The starting design is an antibody Fv with no reliable predicted position on its target, a putative mannose-6-phosphate isomerase from metagenomes (possibly just one domain of it). All structures and binding outcomes here come from computation, not measurement.

Target: MEKIERRWGYEEILVNNEEYCCKILRIEKGKGCSYHYHPVKKETWIPWGGSIRVNIKGSEFILTEPYTLNPSTPHTFYGLTEGAILEISTHHDDNDLVRLKEDVYE

Starting design: VH: QVQLKQSDAELVKPGASVKISCKASGYTSNDFNMHWVKQKPEQGLDWIGYIISSYGYVKYNEKFKDKVTLTADKSSSTASMHLNSLTSEDSAVYFCKRDDEDGEYWGQGTTLTVSS VL: DILMTQSHKFMSTSVGDRVSITCKASQDIGDYLAWYQQKPGRSPKVLIYSASTRHTGVPDRFTGSGSGTDFTLTISNVQSEDLTDYFCQQVLDYLPTFGVGTKLELK

In silico complex, binder last:
């Protein structure tokens, strides 16, 4: 299992092949990722512990059940507590990302 | 340290074509996601489109889809923008731009002048 | 497309004054707006994101305000280096759009 450090915590990559990807996003309290979208990747976020606030194209809510993000849908997440998201997606490529703004700590 | 170096200013005649290049350095990978922005003198910015080198995926702003072709060469870490059938309306400064987790990076701009 | 309108292409001011530059969105964009400064011959530089949050290193004389459709960049105690161009940008959707800019000039 590959682990990738991020400013907001880390990713545990369970699989990433040419067709599909599964990751666990481990999120520190008070941290979040940039507000961005993926031109190609389709993904589903599954709550995996803690309390994670998400923003999907301006709509903000706590992730309490599976939520599917179609390609080119801007999104971000934020740890209200330490927590995690299980991410199931099509193939992941780090360059498949368009950043719209940085999220900073609140 | 990330740097984006664009090709030199161009003076061309109407009806010609031109290629503007943008070379990235300071990255650990030859893969890149590059955006292009147009700025006409004393006017705002227009987003042109982007290219994702690892996928070969290109997205254009609809208003530029018939004017612009975006390409990338991973071996030289260079993105290029080809503009066809030039008119005076294409005279502008063109920027390449790349985002990553640590911020956004802009090239220095390439001035294109279309004149008879 | 989401249209961003800056109604004044030019604004005159004096060093030490307070000036407000406005920007209007064609639809509700919440706080998903950025302000850029651009000096002659240079690439744009972000000043404000999320409508009101200063980017690192931006002086506190620059203040962003507003939400929804109406936004304002206020510069208090204008300095000579502030006499340049300012653009708003919406970042709500995957296709960002820009205002045409406002040039701040010496009165």
């Amino acid at each position: 299992m590959e682990k990738i450090e991020r400013r907001w915590g880390y990713e545990e990559i369970l699989v990433n092949n040419e067709e599909y990807c599964c990751k666990i996003l481990r999120i520190e309290k008070g941290k979040g990722c940039s507000y961005h979208y993926h031109p190609v990747k389709k993904e589903t976020w599954i709550p995996w512990g803690g309390s994670i606030r998400v923003n999907i194209k301006g709509s903000e809510f706590i992730l309490t059940e599976p939520y599917t993000l179609n390609p080119s849908t801007p999104h971000t997440f934020y740890g209200l507590t330490e927590g995690a998201i299980l991410e199931i997606s099509t193939h992941h490529d780090d360059n498949d990302l368009v950043r719209l703004k940085e999220d900073v700590y609140e | 340290q990330v740097q984006l170096k664009q090709s030199d200013a161009e003076l061309v005649k109407p009806g010609a074509s031109v290629k503007i290049s943008c070379k990235a350095s300071g990255y650990t990978s030859n893969d890149f996601n590059m955006h292009w922005v147009k700025q006409k003198p004393e006017q705002g910015l227009d987003w042109i489109g982007y290219i994702i080198s690892s996928y070969g995926y290109v997205k254009y702003n609809e208003k530029f889809k018939d004017k612009v072709t975006l390409t990338a060469d991973k071996s030289s870490s260079t993105a290029s923008m080809h503009l066809n059938s030039l008119t005076s309306e294409d005279s502008a400064v063109y920027f390449c731009k790349r985002d990553d987790e640590d911020g956004e990076y802009w090239g220095q701009g390439t001035t294109l002048t279309v004149s008879s | 497309d989401i249209l961003m309108t800056q109604s004044h292409k030019f604004m005159s001011t004096s060093v030490g004054d307070r000036v407000s530059i406005t920007c209007k969105a064609s639809q509700d964009i919440g706080d998903y707006l950025a302000w850029y400064q651009q000096k002659p011959g240079r690439s744009p530089k972000v000043l404000i994101y999320s409508a009101s949050t200063r980017h690192t290193g931006v002086p506190d004389r620059f203040t962003g305000s507003g939400s929804g459709t109406d936004f304002t960049l206020t510069i208090s105690n204008v300095q000579s280096e502030d006499l340049t161009d300012y653009f708003c940008q919406q970042v709500l959707d995957y296709l960002p759009t820009f205002g045409v800019g406002t040039k701040l000039e010496l009165k």

Binder residues are marked HC (heavy chain) or LC (light chain), and unmarked residues belong to the target. Numbering runs sequentially along each chain. Each variant is built on and compared with the baseline, the best design so far.

## Variant 1: HC 52

HC I52->N, in CDR-H2, is predicted to weaken binding. A branched hydrocarbon becomes a polar amide, but neither design settles into a dependable pose, so contacts cannot explain the loss. The starting design remains the baseline.

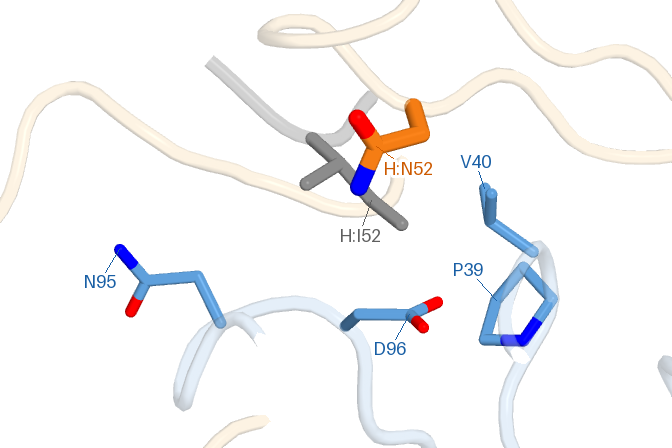
HC I52->N with target P39, V40, N95 and D96, showing the old side chain in gray, the new in orange and the target's residues in blue. These views use one predicted model apiece and draw its polar contacts as dashes; the text goes by what most predictions agree on, which may be fewer bonds.

## Variant 2: HC 33 and HC 57

With HC N33->Q in CDR-H1 and HC Y57->L in CDR-H2, computed binding goes up. A defined pose emerges, in which HC Q33 hydrogen bonds to the backbone of L97 and rests against V98, while HC L57 meets P39. Leucine suits the nonpolar proline ring, though neither mutation can be credited alone. Both enter the baseline.

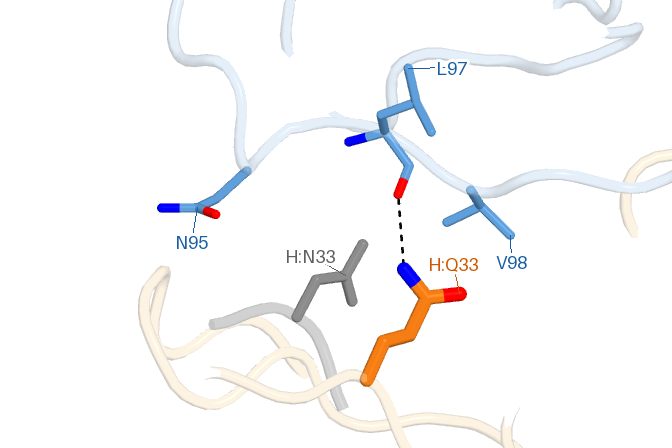
HC N33->Q with target N95, L97 and V98.

## Variant 3: HC 33 and HC 101

Pairing the reversion HC Q33->N with HC E101->L in CDR-H3 leaves predicted binding about the same. The shorter amide bonds to the backbone of N95 instead of L97. HC E101 only grazes R99, whereas HC L101 hydrogen bonds to it through its own backbone.

Elsewhere, HC S54 bonds to D93, HC D99 bonds to the R99 backbone and HC H35 meets V98, but HC Y55 leaves D96. These exchanges apparently balance, and the baseline is unchanged.

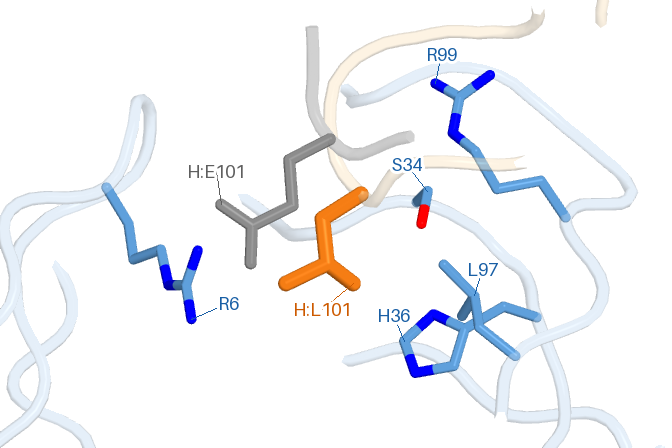
HC E101->L with target R6, S34, H36, L97 and R99, the old binder laid onto the new pose.

## Variant 4: HC 52 and LC 91

HC I52->E with LC V91->I, in CDR-L3, gives a large predicted loss. In the baseline, HC I52 lies against P39 and LC V91 against L100, but the variant has no reliable pose. A charge beside proline or extra bulk beside leucine could be responsible. Neither mutation is kept.

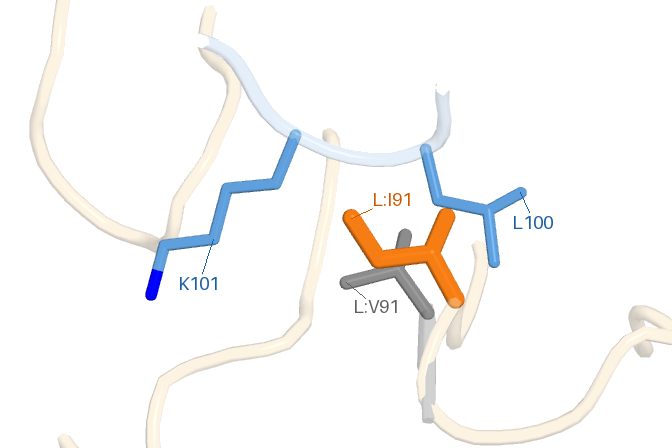
LC V91->I with target L100 and K101.

## Variant 5: HC 55

HC Y55->L, in CDR-H2, is predicted to boost binding greatly. The tyrosine lies across V40, D93 and D96. Leucine gives up V40 but keeps the aspartates, and HC I52 now packs against N95. The smaller side chain probably lets CDR-H2 fit the target's D93–D96 loop more closely. This becomes the baseline.

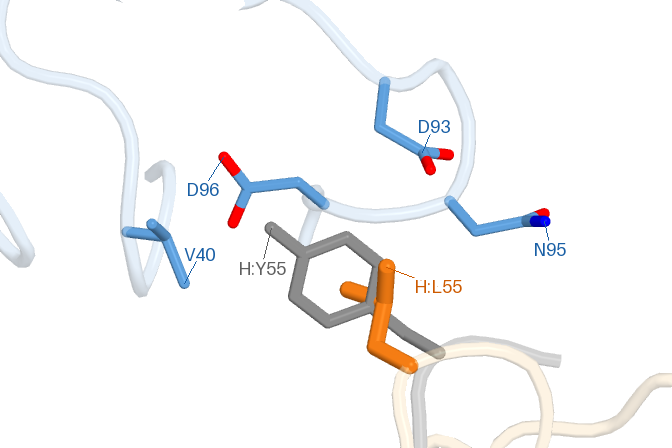
HC Y55->L with target V40, D93, N95 and D96.

## Variant 6: HC 52 and LC 31

Computed binding goes down sharply with HC I52->L and LC D31->Y, the latter in CDR-L1. The baseline has HC I52 against N95 and a salt bridge from LC D31 to K101, while the variant cannot be placed with confidence. Tyrosine cannot supply that charge pairing, but the altered branching at HC 52 may also matter. Both are dropped.

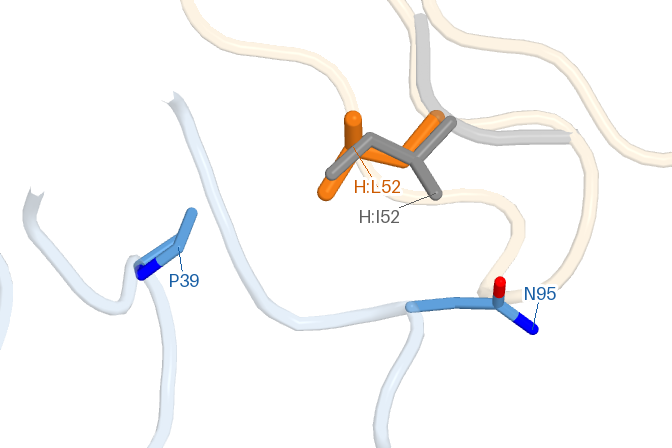
HC I52->L with target P39 and N95.

## Variant 7: HC 54 and LC 32

For HC S54->T in CDR-H2 and LC Y32->H in CDR-L1, the predicted effect is strongly negative. Threonine keeps serine's hydrogen bond and packing with N95. Histidine keeps tyrosine's packing against Y35 and K101 and its bond to N55, and adds a bond to K101.

LC H55 also bonds to E102 and LC D93 meets K57, while HC Y50 loses P39. These contacts do not readily explain so large a drop. The baseline stands.

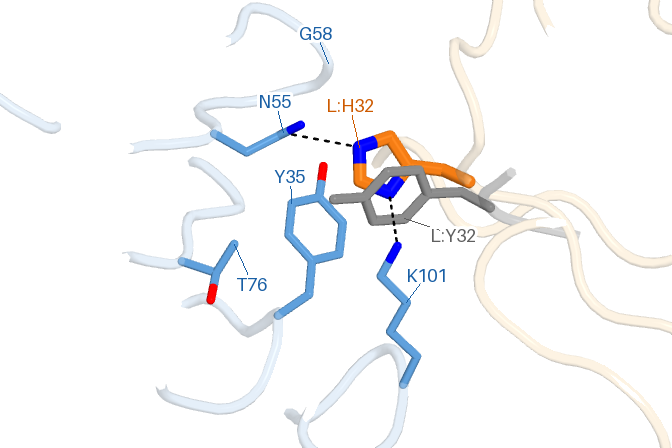
LC Y32->H with target Y35, N55, G58, T76 and K101.

## Variant 8: HC 55 and LC 94

The reversion HC L55->Y, together with LC Y94->E in CDR-L3, is predicted to diminish binding. HC Y55 regains V40, and HC I52 loses N95. LC E94 stays against Y37, as the tyrosine does, and adds a salt bridge to K57, while HC E101 pairs with R99. Given variant 5, the returning tyrosine probably outweighs any benefit from these charge pairs. The variant is set aside.

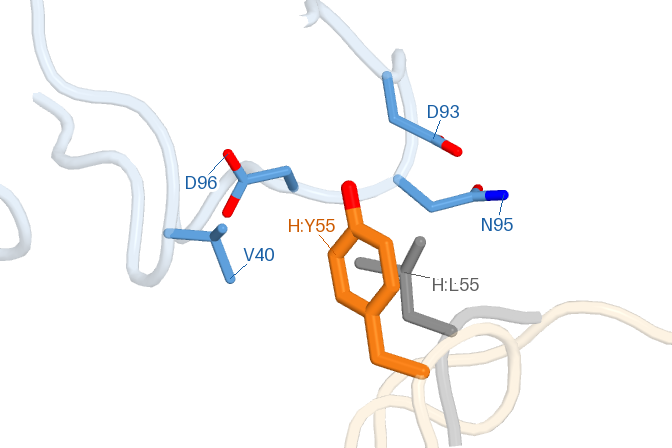
HC L55->Y with target V40, D93, N95 and D96.

## Variant 9: LC 50

LC S50->P, in CDR-L2, brings a predicted loss. Serine hydrogen bonds to K101, whereas proline has no hydroxyl and makes no lasting contact. New contacts from HC D31 to N95, HC E101 to R99 and LC Y49 to K101 do not compensate. The missing bond or proline's constraint on the backbone may be the cause, and serine stays.

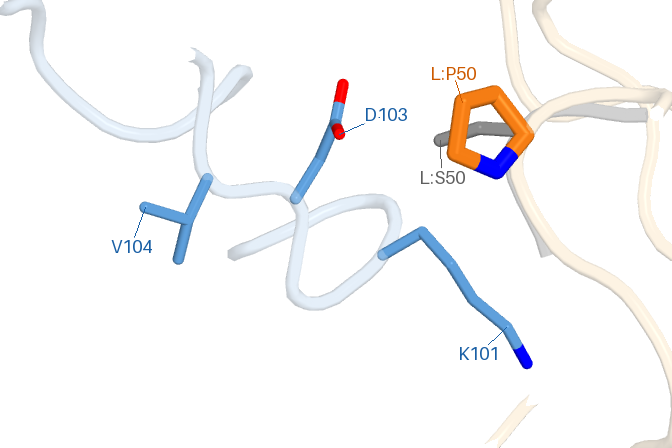
LC S50->P with target K101, D103 and V104.

## Variant 10: HC 103 and LC 94

Combining HC G103->I in CDR-H3 with LC Y94->E is predicted to strengthen binding. Neither residue at HC 103 touches the target consistently. LC E94 again keeps the Y37 contact and forms a salt bridge with K57, a plausible source of the gain, although isoleucine could act indirectly by shaping its loop.

The gain comes even though LC S50 loses its bond to K101 and HC D102 approaches the like-charged E102. Both mutations are carried forward.

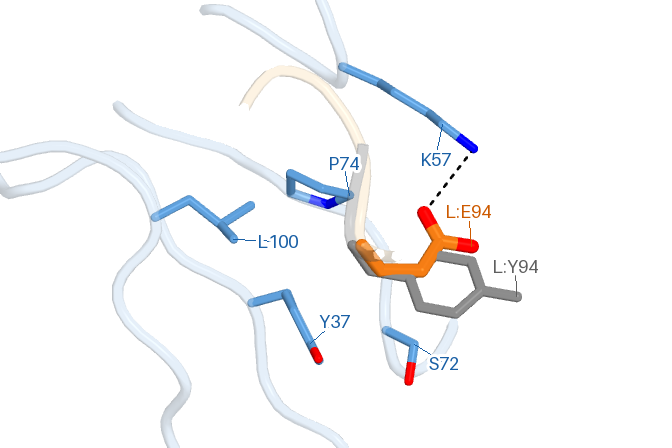
LC Y94->E with target Y37, K57, S72, P74 and L100.

## Variant 11: HC 52 and LC 91

HC I52->L plus LC V91->T is predicted to weaken binding severely. HC L52 only brushes P39 and N95, where isoleucine packs against N95. The polar LC T91 abandons valine's contact with L100 to lie against K101 and bond to its backbone.

LC D31 loses its K101 salt bridge and sits near the like-charged E102, and HC Y50 loses a hydrogen bond to Y37. Packing gained at V98 and K101 appears to be poor compensation, and the baseline holds.

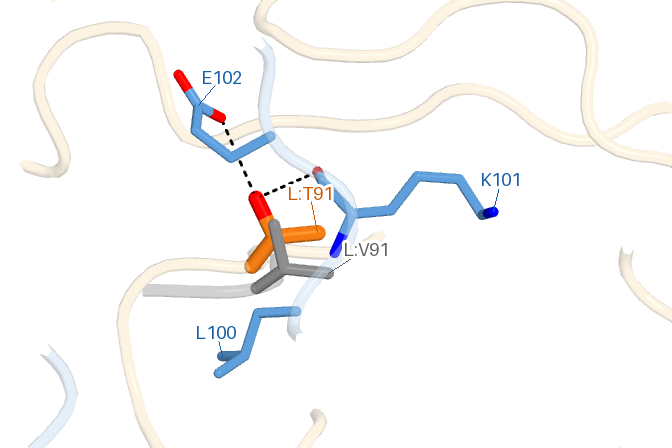
LC V91->T with target L100, K101 and E102.

## Variant 12: LC 31

LC D31->N makes little difference to computed binding. The salt bridge to K101 becomes a hydrogen bond, and HC D102 packs against E102. A similarly sized polar partner for the lysine seems sufficient, even without a charge. The baseline keeps aspartate.

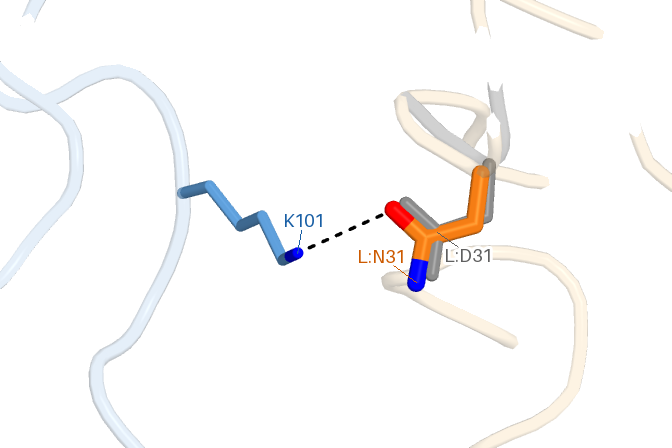
LC D31->N with target K101.

## Variant 13: HC 56, HC 59 and LC 96

HC G56->D and HC K59->R in CDR-H2, with LC P96->V in CDR-L3, yield a predicted gain. None of the original residues has a steady target contact, and neither does HC D56. HC R59 hydrogen bonds to the backbone of P39, which suits arginine's reach and donor-rich tip, while LC V96 just grazes L100.

LC D93 also forms a salt bridge with K57. The new polar contacts plausibly help, but no mutation is tested alone. All three join the baseline.

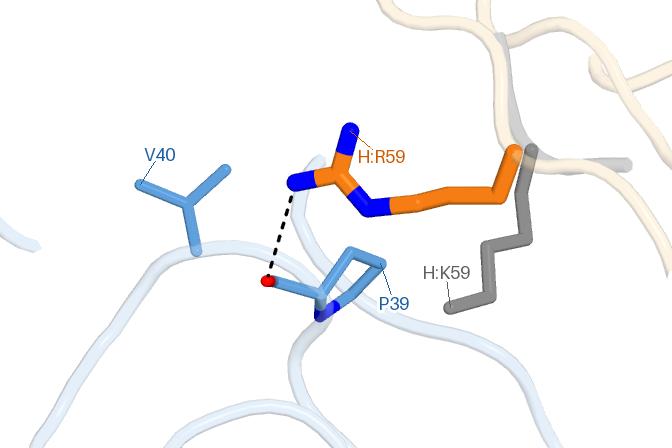
HC K59->R with target P39 and V40.

## Variant 14: HC 31 and HC 50

The predicted effect of HC D31->T in CDR-H1 and HC Y50->I in CDR-H2 is negative. HC T31 hydrogen bonds to N95, which the aspartate scarcely reaches. HC I50, however, keeps only V98, losing tyrosine's bond to Y37 and its packing against P39. The missing ring and hydroxyl are the likelier cause. Neither mutation is adopted.

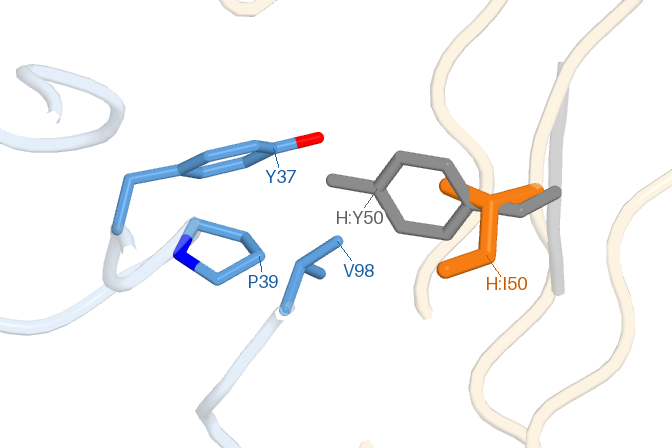
HC Y50->I with target Y37, P39 and V98.

## Variant 15: HC 33 and LC 32

With HC Q33->L and LC Y32->T, computed binding goes down steeply. Leucine rests against V98 but cannot replace glutamine's bond to the L97 backbone. Threonine appears too short for tyrosine's role, as it only skims Y35 and K101 and loses the bond to N55.

HC L57 also leaves V40, and the bridge from LC E94 to K57 breaks. Added packing at N95 and E102 does not make up for this, so the baseline stays.

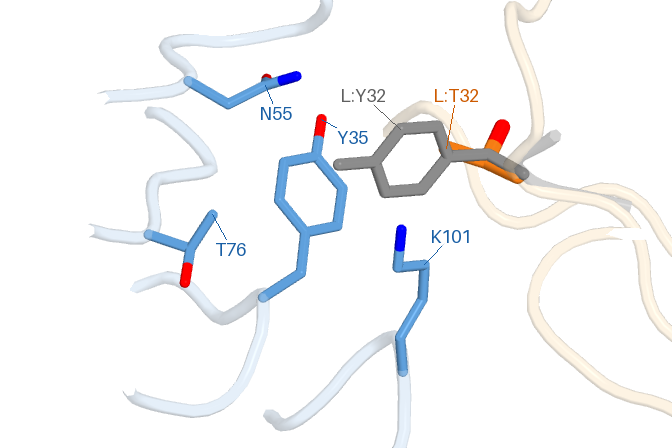
LC Y32->T with target Y35, N55, T76 and K101.

## Variant 16: HC 31 and HC 52

HC D31->P and HC I52->L together are predicted to diminish binding. Old and new residues alike make only glancing contact, HC 31 with N95 and HC 52 with P39 and N95, with leucine also brushing D96. Farther along, HC R59 loses its bond to the P39 backbone, which may reflect a shift in CDR-H2. Both mutations are discarded.

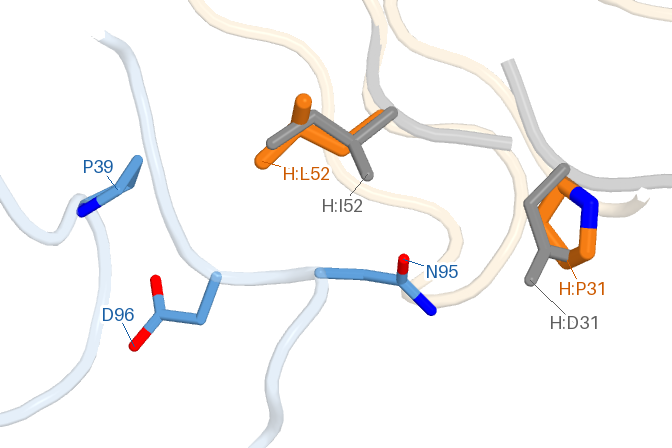
HC I52->L and HC D31->P with target P39, N95 and D96.

## Variant 17: HC 54 and HC 55

A large predicted loss follows HC S54->D and HC L55->A. Aspartate keeps serine's bond to N95 and packs against it, but brings a negative charge close to D93. Alanine hardly reaches D93, whereas leucine covers D93, N95 and D96. Repulsion and lost packing probably both contribute, despite HC I52 settling against N95. The baseline is retained.

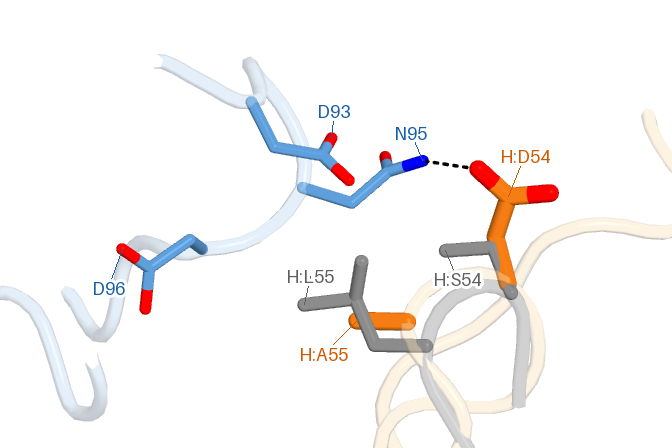
HC L55->A and HC S54->D with target D93, N95 and D96.

## The final design and what the target favors

The best design is variant 13, predicted to bind far more strongly than the start and with a confidently modelled interface. It carries HC N33->Q, HC Y55->L, HC G56->D, HC Y57->L, HC K59->R, HC G103->I, LC Y94->E and LC P96->V.

Final design: VH: QVQLKQSDAELVKPGASVKISCKASGYTSNDFQMHWVKQKPEQGLDWIGYIISSLDLVRYNEKFKDKVTLTADKSSSTASMHLNSLTSEDSAVYFCKRDDEDIEYWGQGTTLTVSS VL: DILMTQSHKFMSTSVGDRVSITCKASQDIGDYLAWYQQKPGRSPKVLIYSASTRHTGVPDRFTGSGSGTDFTLTISNVQSEDLTDYFCQQVLDELVTFGVGTKLELK

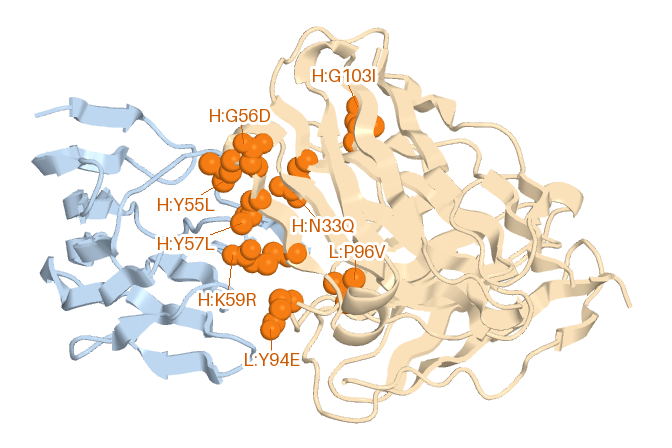
The whole final complex, with the target in pale blue, the binder in pale orange and side chains that differ from the start as orange spheres.

On the heavy chain, the predictions favor leucine over tyrosine at HC 55, the clearest single improvement, beside a small, neutral HC S54 bonding to N95. HC Y50 spans Y37, P39 and V98, HC L57 covers P39 and V40, and HC Q33 and HC R59 offer hydrogen bonds to the target's backbone.

On the light chain, they favor tyrosine at LC 32 for Y35, N55 and K101, and a small hydrophobic LC V91 against L100. LC L92 bonds through its backbone to Y35 and lies against K57 and G58. The acidic LC D93 and LC E94 pair with K57, while either aspartate or asparagine at LC 31 serves K101.

The predictions argue against proline at LC 50 and against replacing HC I52, since every variant that does so loses computed binding. With less certainty, because these mutations come in pairs, they also disfavor negative charge near D93, smaller side chains at HC 50, HC 55 or LC 32, and replacing LC V91.